A minibinder against a Methanoregulaceae DNA-deoxyinosine glycosylase

The binder covers a mostly helical surface of DNA-deoxyinosine glycosylase from Methanoregulaceae. Stretches far apart in the target's sequence meet here, presenting leucine and isoleucine side chains alongside polar and charged ones.

Target sequence: MNQVPSREYGLSPVIGKDPWVLILGSFPSKMSLAANLYYANPRNHFWRIMQILLSLETSRATTENQEALTEHHIALWDVIASREFQVGAGDRDIKNPVYQDIPTFLRSYPTLRCVALNGGKAGECFRKITRSAPVPDRIVVQQLPSTSPANATSTFDQKLERWQTLLGFLVP

Starting binder, 64 residues: MTNKEFIDKAIKALDSEDAKDVIDKVAKRFPDYAKVVGYMYELYEEGLTNLIKSALRFLRKLVR

This is the structural model for those sequences.
Amino acid sequence: MNQVPSREYGLSPVIGKDPWVLILGSFPSKMSLAANLYYANPRNHFWRIMQILLSLETSRATTENQEALTEHHIALWDVIASREFQVGAGDRDIKNPVYQDIPTFLRSYPTLRCVALNGGKAGECFRKITRSAPVPDRIVVQQLPSTSPANATSTFDQKLERWQTLLGFLVP
Amino acid sequence: MTNKEFIDKAIKALDSEDAKDVIDKVAKRFPDYAKVVGYMYELYEEGLTNLIKSALRFLRKLVR
Repeated sequence: MNQVPSREYGLSPVIGKDPWVLILGSFPSKMSLAANLYYANPRNHFWRIMQILLSLETSRATTENQEALTEHHIALWDVIASREFQVGAGDRDIKNPVYQDIPTFLRSYPTLRCVALNGGKAGECFRKITRSAPVPDRIVVQQLPSTSPANATSTFDQKLERWQTLLGFLVP
Repeated sequence: MTNKEFIDKAIKALDSEDAKDVIDKVAKRFPDYAKVVGYMYELYEEGLTNLIKSALRFLRKLVR
């Protein structure tokens, strides 16, 4: 019996009233989709990095921590809106992606100063999307090392040292 | 003393002074950079004191 691929849809953005920084990943992990929470894999360094940068109470993927990010003027989204369903898929296995309308999103939130790209796949997709729809001049695009457990090329300390640069966009 | 000179002295002081005392001085000098200073205190509390110099170099880039 052949399995027919269906499409998986990403998460809705986490966003408050006046975002200053948009953090973009590529597409949610299976754990993140199941939990309906960004970066829910406990081996993902994202929430530990946010905990240290922002003095959050926990390093867990929770609705409370997502809300705390919005209070710090940080929005979360992913560049890929949907993809073909894949068993055990990582970033290199993304088939037939449909991208989010990132250019409209950037125009809709004039308070944005920075787009932070979480990982190389997010950066690749973002550049494809924005090739024909330029990023507004007010926005700095920051490529950051992936927080995914699949990123074995950087230590936690190296990732934190790169991610700390976001603090420059969070000063009023 | 310029802001950059102050930070350079703070970086050197980490070699000989308690890191919390150094961060306290930085906090007093740079009240407008509370998030960056708060991050330095968190590094101290988490035992990541090796990264405090990096955080100070980052602050150095932000100040005038």

The binder lays its third and fourth helices against target I52 and L53 and the stretch from D157 to L170. All structures and outcomes here are computed predictions about the interface, not measurements. Each mutant is made from, and compared with, the best design so far, called the template. Changes are always in the binder.

Mutant 1. Y39→L replaces a third-helix tyrosine that rests against target I52, L53, L160, Q164 and L167 and hydrogen-bonds to Q164. Our model suggests that the change severely hinders recognition of the target. The mutant cannot be placed reliably, probably because leucine has neither the ring to span this hydrophobic patch nor the hydroxyl to bond with the glutamine.

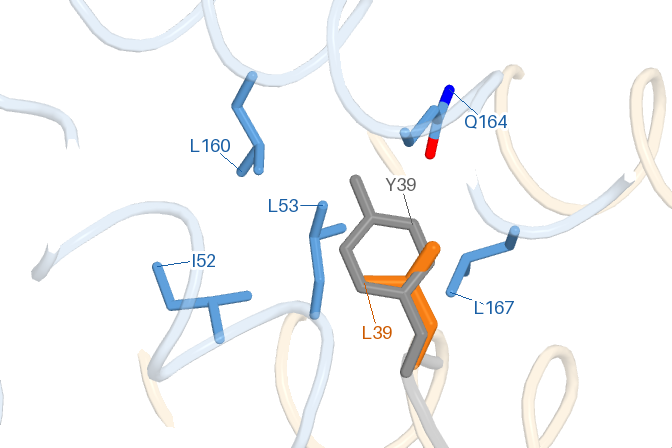
Y39→L beside target I52, L53, L160, Q164 and L167, with the old side chain gray, the new one orange and target residues blue. In every panel, a dashed line is a polar contact in that particular model; only those that persist from model to model count as bonds in the text.

Mutant 2. L51→N alters a fourth-helix leucine lying against target D157 and L160. If tested, it should come out far behind the template. No dependable binding arrangement emerges. A polar amide is likely a poor partner for target L160, since it gives up water without gaining hydrogen bonds from that side chain.

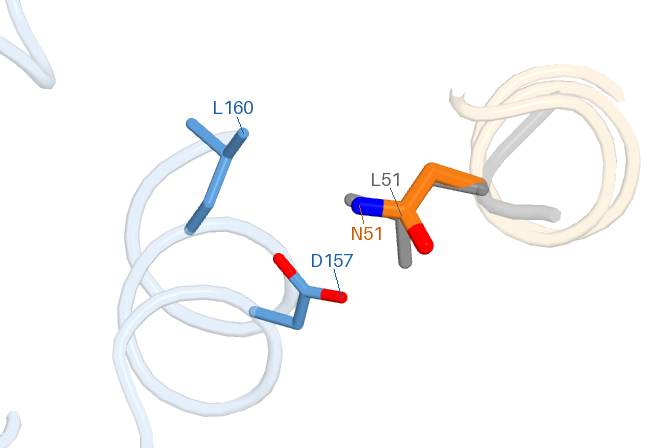
L51→N, laid onto the template's pose, with target D157 and L160.

Mutant 3. V36→I enlarges a third-helix valine that grazes target L167. For binding to the target, the change is predicted to be neutral, and the template stays. The isoleucine sits more fully against L167, but binder L62 loses contact with target G168, so gain and loss may cancel.

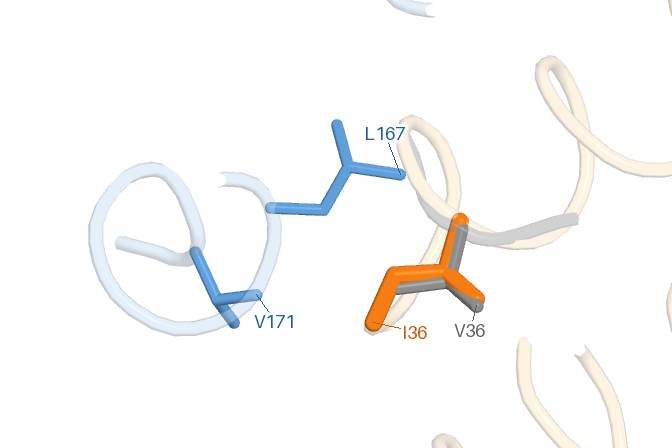
V36→I with target L167 and V171.

Mutant 4. T49→K puts lysine at a fourth-helix position with no lasting target contact. Our model suggests that this greatly impairs recognition. The binder finds no convincing position on the target, a result the threonine's contacts do not explain.

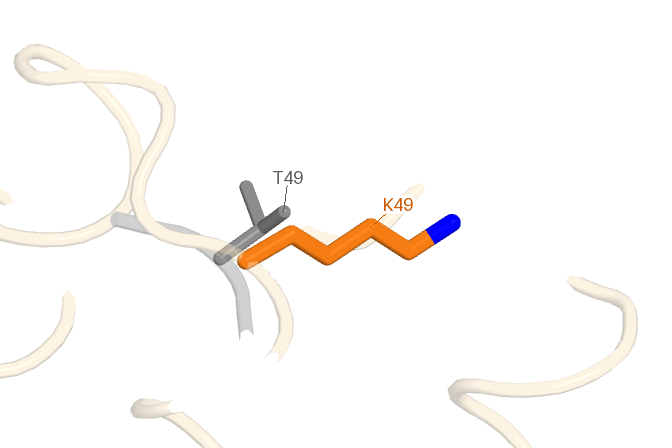
T49→K, laid onto the template's pose, with no target residue near enough to draw.

Mutant 5. A55→I replaces a fourth-helix alanine that just brushes target Q164. In a test, it should fall well behind the template. Its placement is uncertain; perhaps a bulky, branched side chain cannot fit where the helix approaches the target.

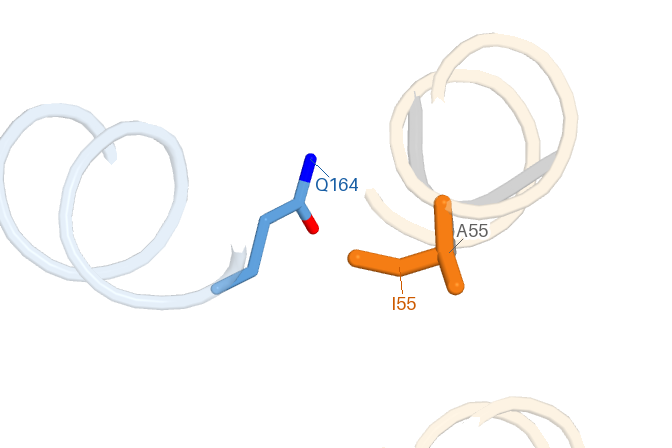
A55→I, laid onto the template's pose, with target Q164.

Mutant 6. V36→I/T49→K/F58→L joins two earlier changes to a new one in the fourth helix. In the template, V36 grazes target L167, T49 has no regular partner, and F58 leans on target Q164, T165 and L167. For predicted binding, the combination is beneficial, and it becomes the template. I36 and L58 touch the target only lightly, and K49 makes no lasting contact. Elsewhere, binder K35 gains contact with target L167, and binder L51 with target E161, so the helices may settle differently. No single change can take the credit. Note that T49→K, so damaging alone, is tolerated here: a change's effect can depend on its company.

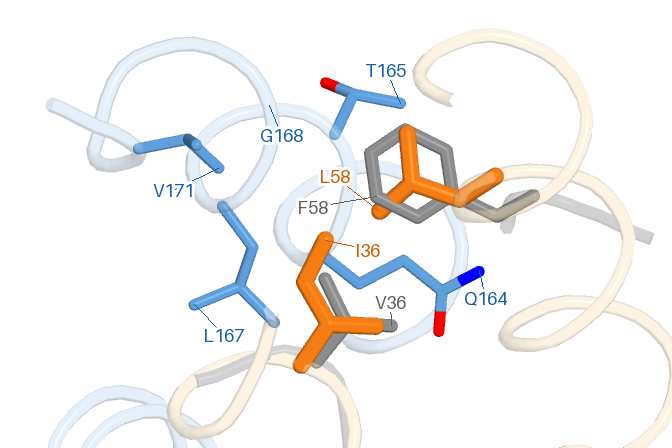
F58→L and V36→I with target Q164, T165, L167, G168 and V171.

Mutant 7. L48→N alters a loop leucine in light contact with target I52, D157 and L160. The model suggests that recognition suffers badly. It gives no trustworthy complex, plausibly because the hydrophobic I52 and L160 need a nonpolar partner.

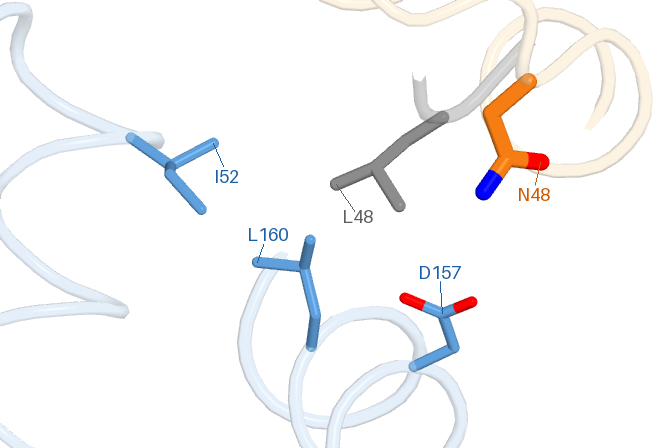
L48→N with target I52, D157 and L160.

Mutant 8. L62→R replaces a fourth-helix leucine that covers target G168. If tested, it should trail the template by a wide margin. The mutant has no well-defined placement. Glycine leaves a shallow surface that leucine can cover, whereas arginine would probably bring an unpaired charge against it.

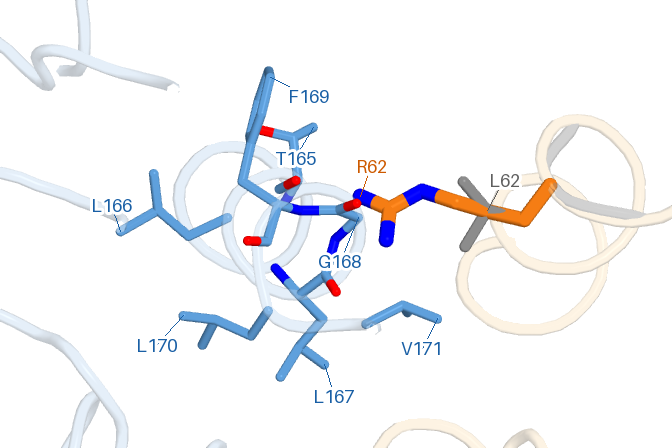
L62→R, laid onto the template's pose, with target T165 through V171, including G168.

Mutant 9. E42→L swaps out a third-helix glutamate resting on target I52. For binding, the change is predicted to be detrimental. Leucine keeps that contact and adds target S55, while binder E46 comes away from I52. The contacts alone do not settle why it fares worse, though this position may prefer a side chain whose tip is comfortable in water.

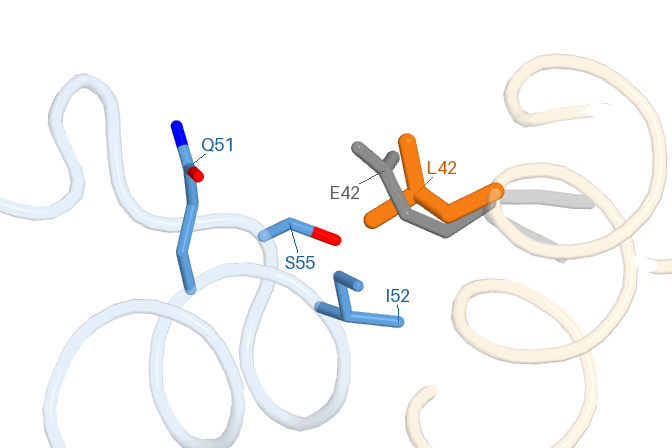
E42→L with target Q51, I52 and S55.

Mutant 10. L48→F returns to the loop leucine that brushes target I52, D157 and L160. Our model suggests that the change enhances recognition, and it enters the template. Phenylalanine presses against those residues and reaches target F156, although binder E46 loses contact with I52. The ring probably fills hydrophobic space that leucine only borders, which also fits the poor result with asparagine.

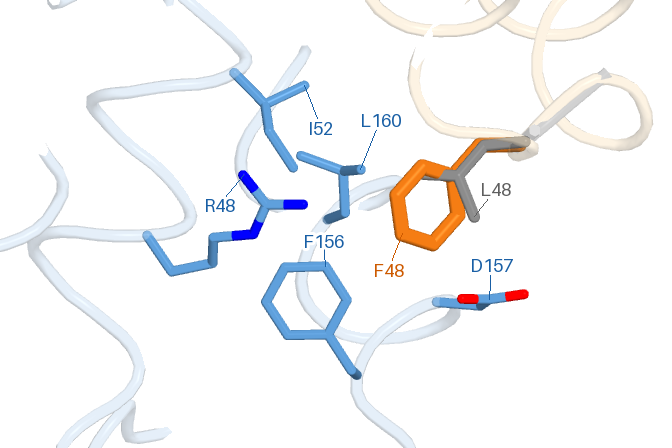
L48→F with target R48, I52, F156, D157 and L160.

Mutant 11. R57→H replaces a fourth-helix arginine that has no persistent target contact. Put to the test, it should come out behind the template. Histidine has no such contact either, but binder Y33 leaves target V171, and a backbone hydrogen bond between binder S54 and target Q164 disappears. The effect seems indirect, perhaps because histidine favors a helix less than arginine does.

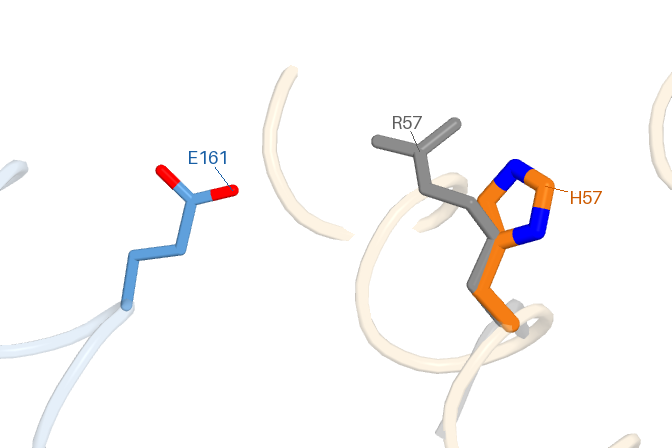
R57→H with target E161.

Mutant 12. K35→I alters a third-helix lysine that lies along target L167 and L170 and hydrogen-bonds to target H72. For modelled binding, the change is strongly detrimental. No reliable complex is found. Lysine likely does two jobs, with its carbon chain covering the leucines and its amine reaching the histidine, and isoleucine cannot do the second.

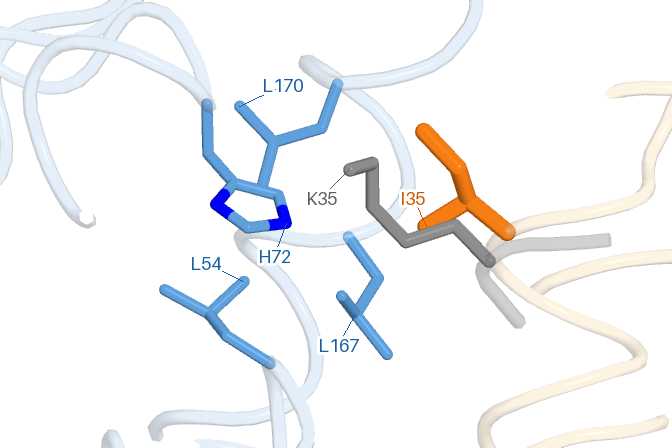
K35→I with target L54, H72, L167 and L170.

Mutant 13. S54→Q lengthens a fourth-helix serine that nestles against target E161 and hydrogen-bonds to both E161 and Q164. Our model suggests a severe loss of recognition. The binder's position becomes uncertain, probably because glutamine, though polar, is too long for such close quarters.

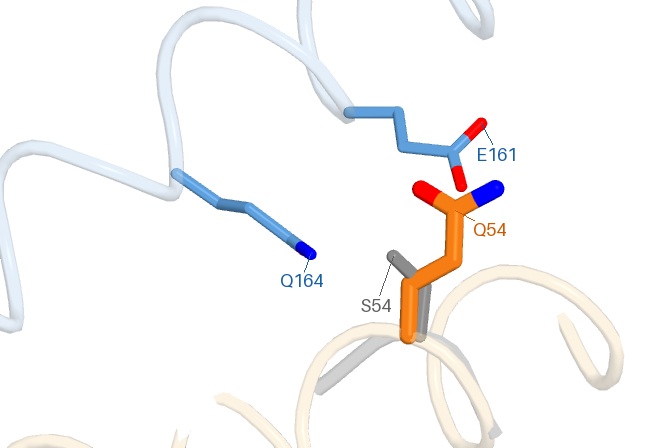
S54→Q, laid onto the template's pose, with target E161 and Q164.

Mutant 14. S54→N puts a shorter amide in place of the same serine, the partner of target E161 and Q164. If tested, it should finish far behind the template. Again there is no credible placement. Both amides can form hydrogen bonds, so serine's small size and geometry appear to matter.

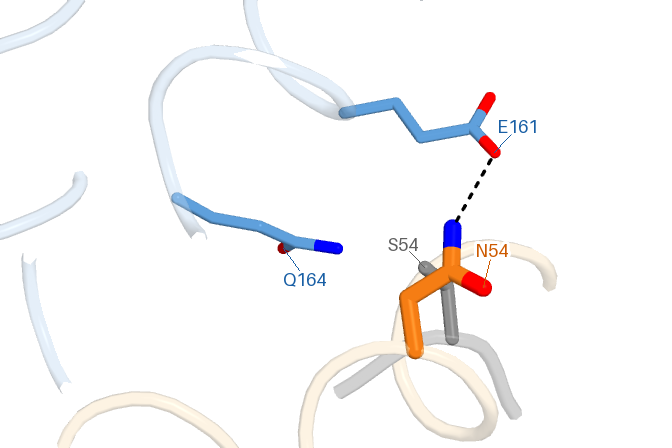
S54→N with target E161 and Q164.

Mutant 15. E42→R reverses the charge of the glutamate resting on target I52. For binding, the change is expected to be beneficial, and it joins the template. Arginine contacts target I52 and S55, while the backbone hydrogen bond between binder S54 and target Q164 is lost. Leucine reaches the same residues in an earlier template yet fares worse, so touching S55 is not explanation enough. A long chain with a positive, water-compatible tip may suit this spot.

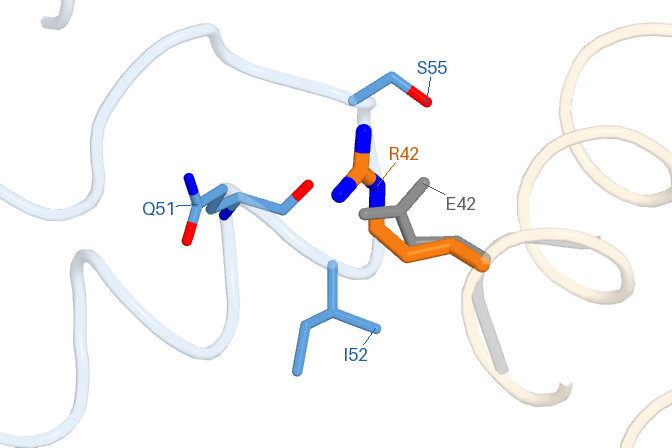
E42→R with target Q51, I52 and S55.

Mutant 16. L43→I moves the branch point of a third-helix side chain that skims target I52 and L160. Our model suggests that recognition is essentially unaffected, so the template stays. Isoleucine makes the same light contacts, presumably because the fit is loose enough for either shape.

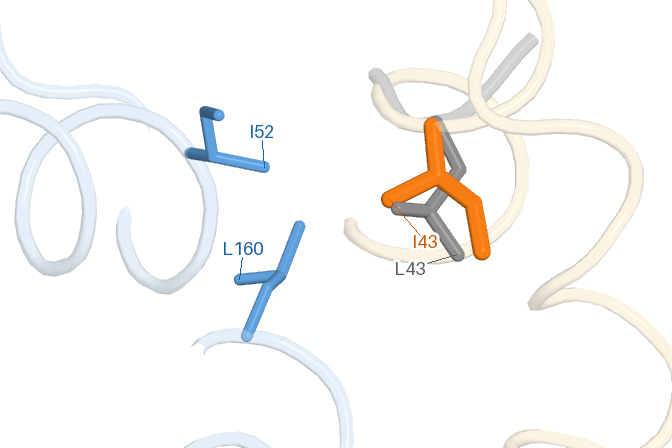
L43→I with target I52 and L160.

The best design overall is mutant 15, which carries V36→I/E42→R/L48→F/T49→K/F58→L and is predicted to bind far better than the starting binder.

Final sequence: MTNKEFIDKAIKALDSEDAKDVIDKVAKRFPDYAKIVGYMYRLYEEGFKNLIKSALRLLRKLVR

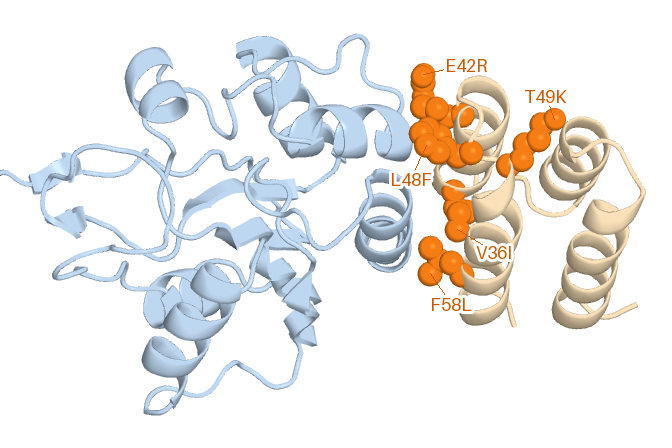
The final complex, with the target pale blue, the binder pale orange and side chains that differ from the start as orange spheres.

What does this target want from a binder? The predictions favor aromatic side chains over the hydrophobic patch around target I52 and L160: tyrosine at binder position 39, which also hydrogen-bonds to target Q164, and phenylalanine at 48. They favor leucine at binder positions 51 and 62, lysine at 35 to reach target H72, arginine at 42, and small residues near target Q164, namely serine at 54 and alanine at 55. In the final model, binder E46 also forms a salt bridge with target R48, binder N50 hydrogen-bonds to target D157, and binder Y33 rests on target V171, though no mutant alters these positions.

The predictions favor binder I36, K49 and L58 as a set, and favor keeping R57 despite its lack of direct contact. They argue against polar or charged replacements at binder positions 48, 51 and 62, purely aliphatic ones at 35, 39 and 42, and extra bulk at 54 and 55.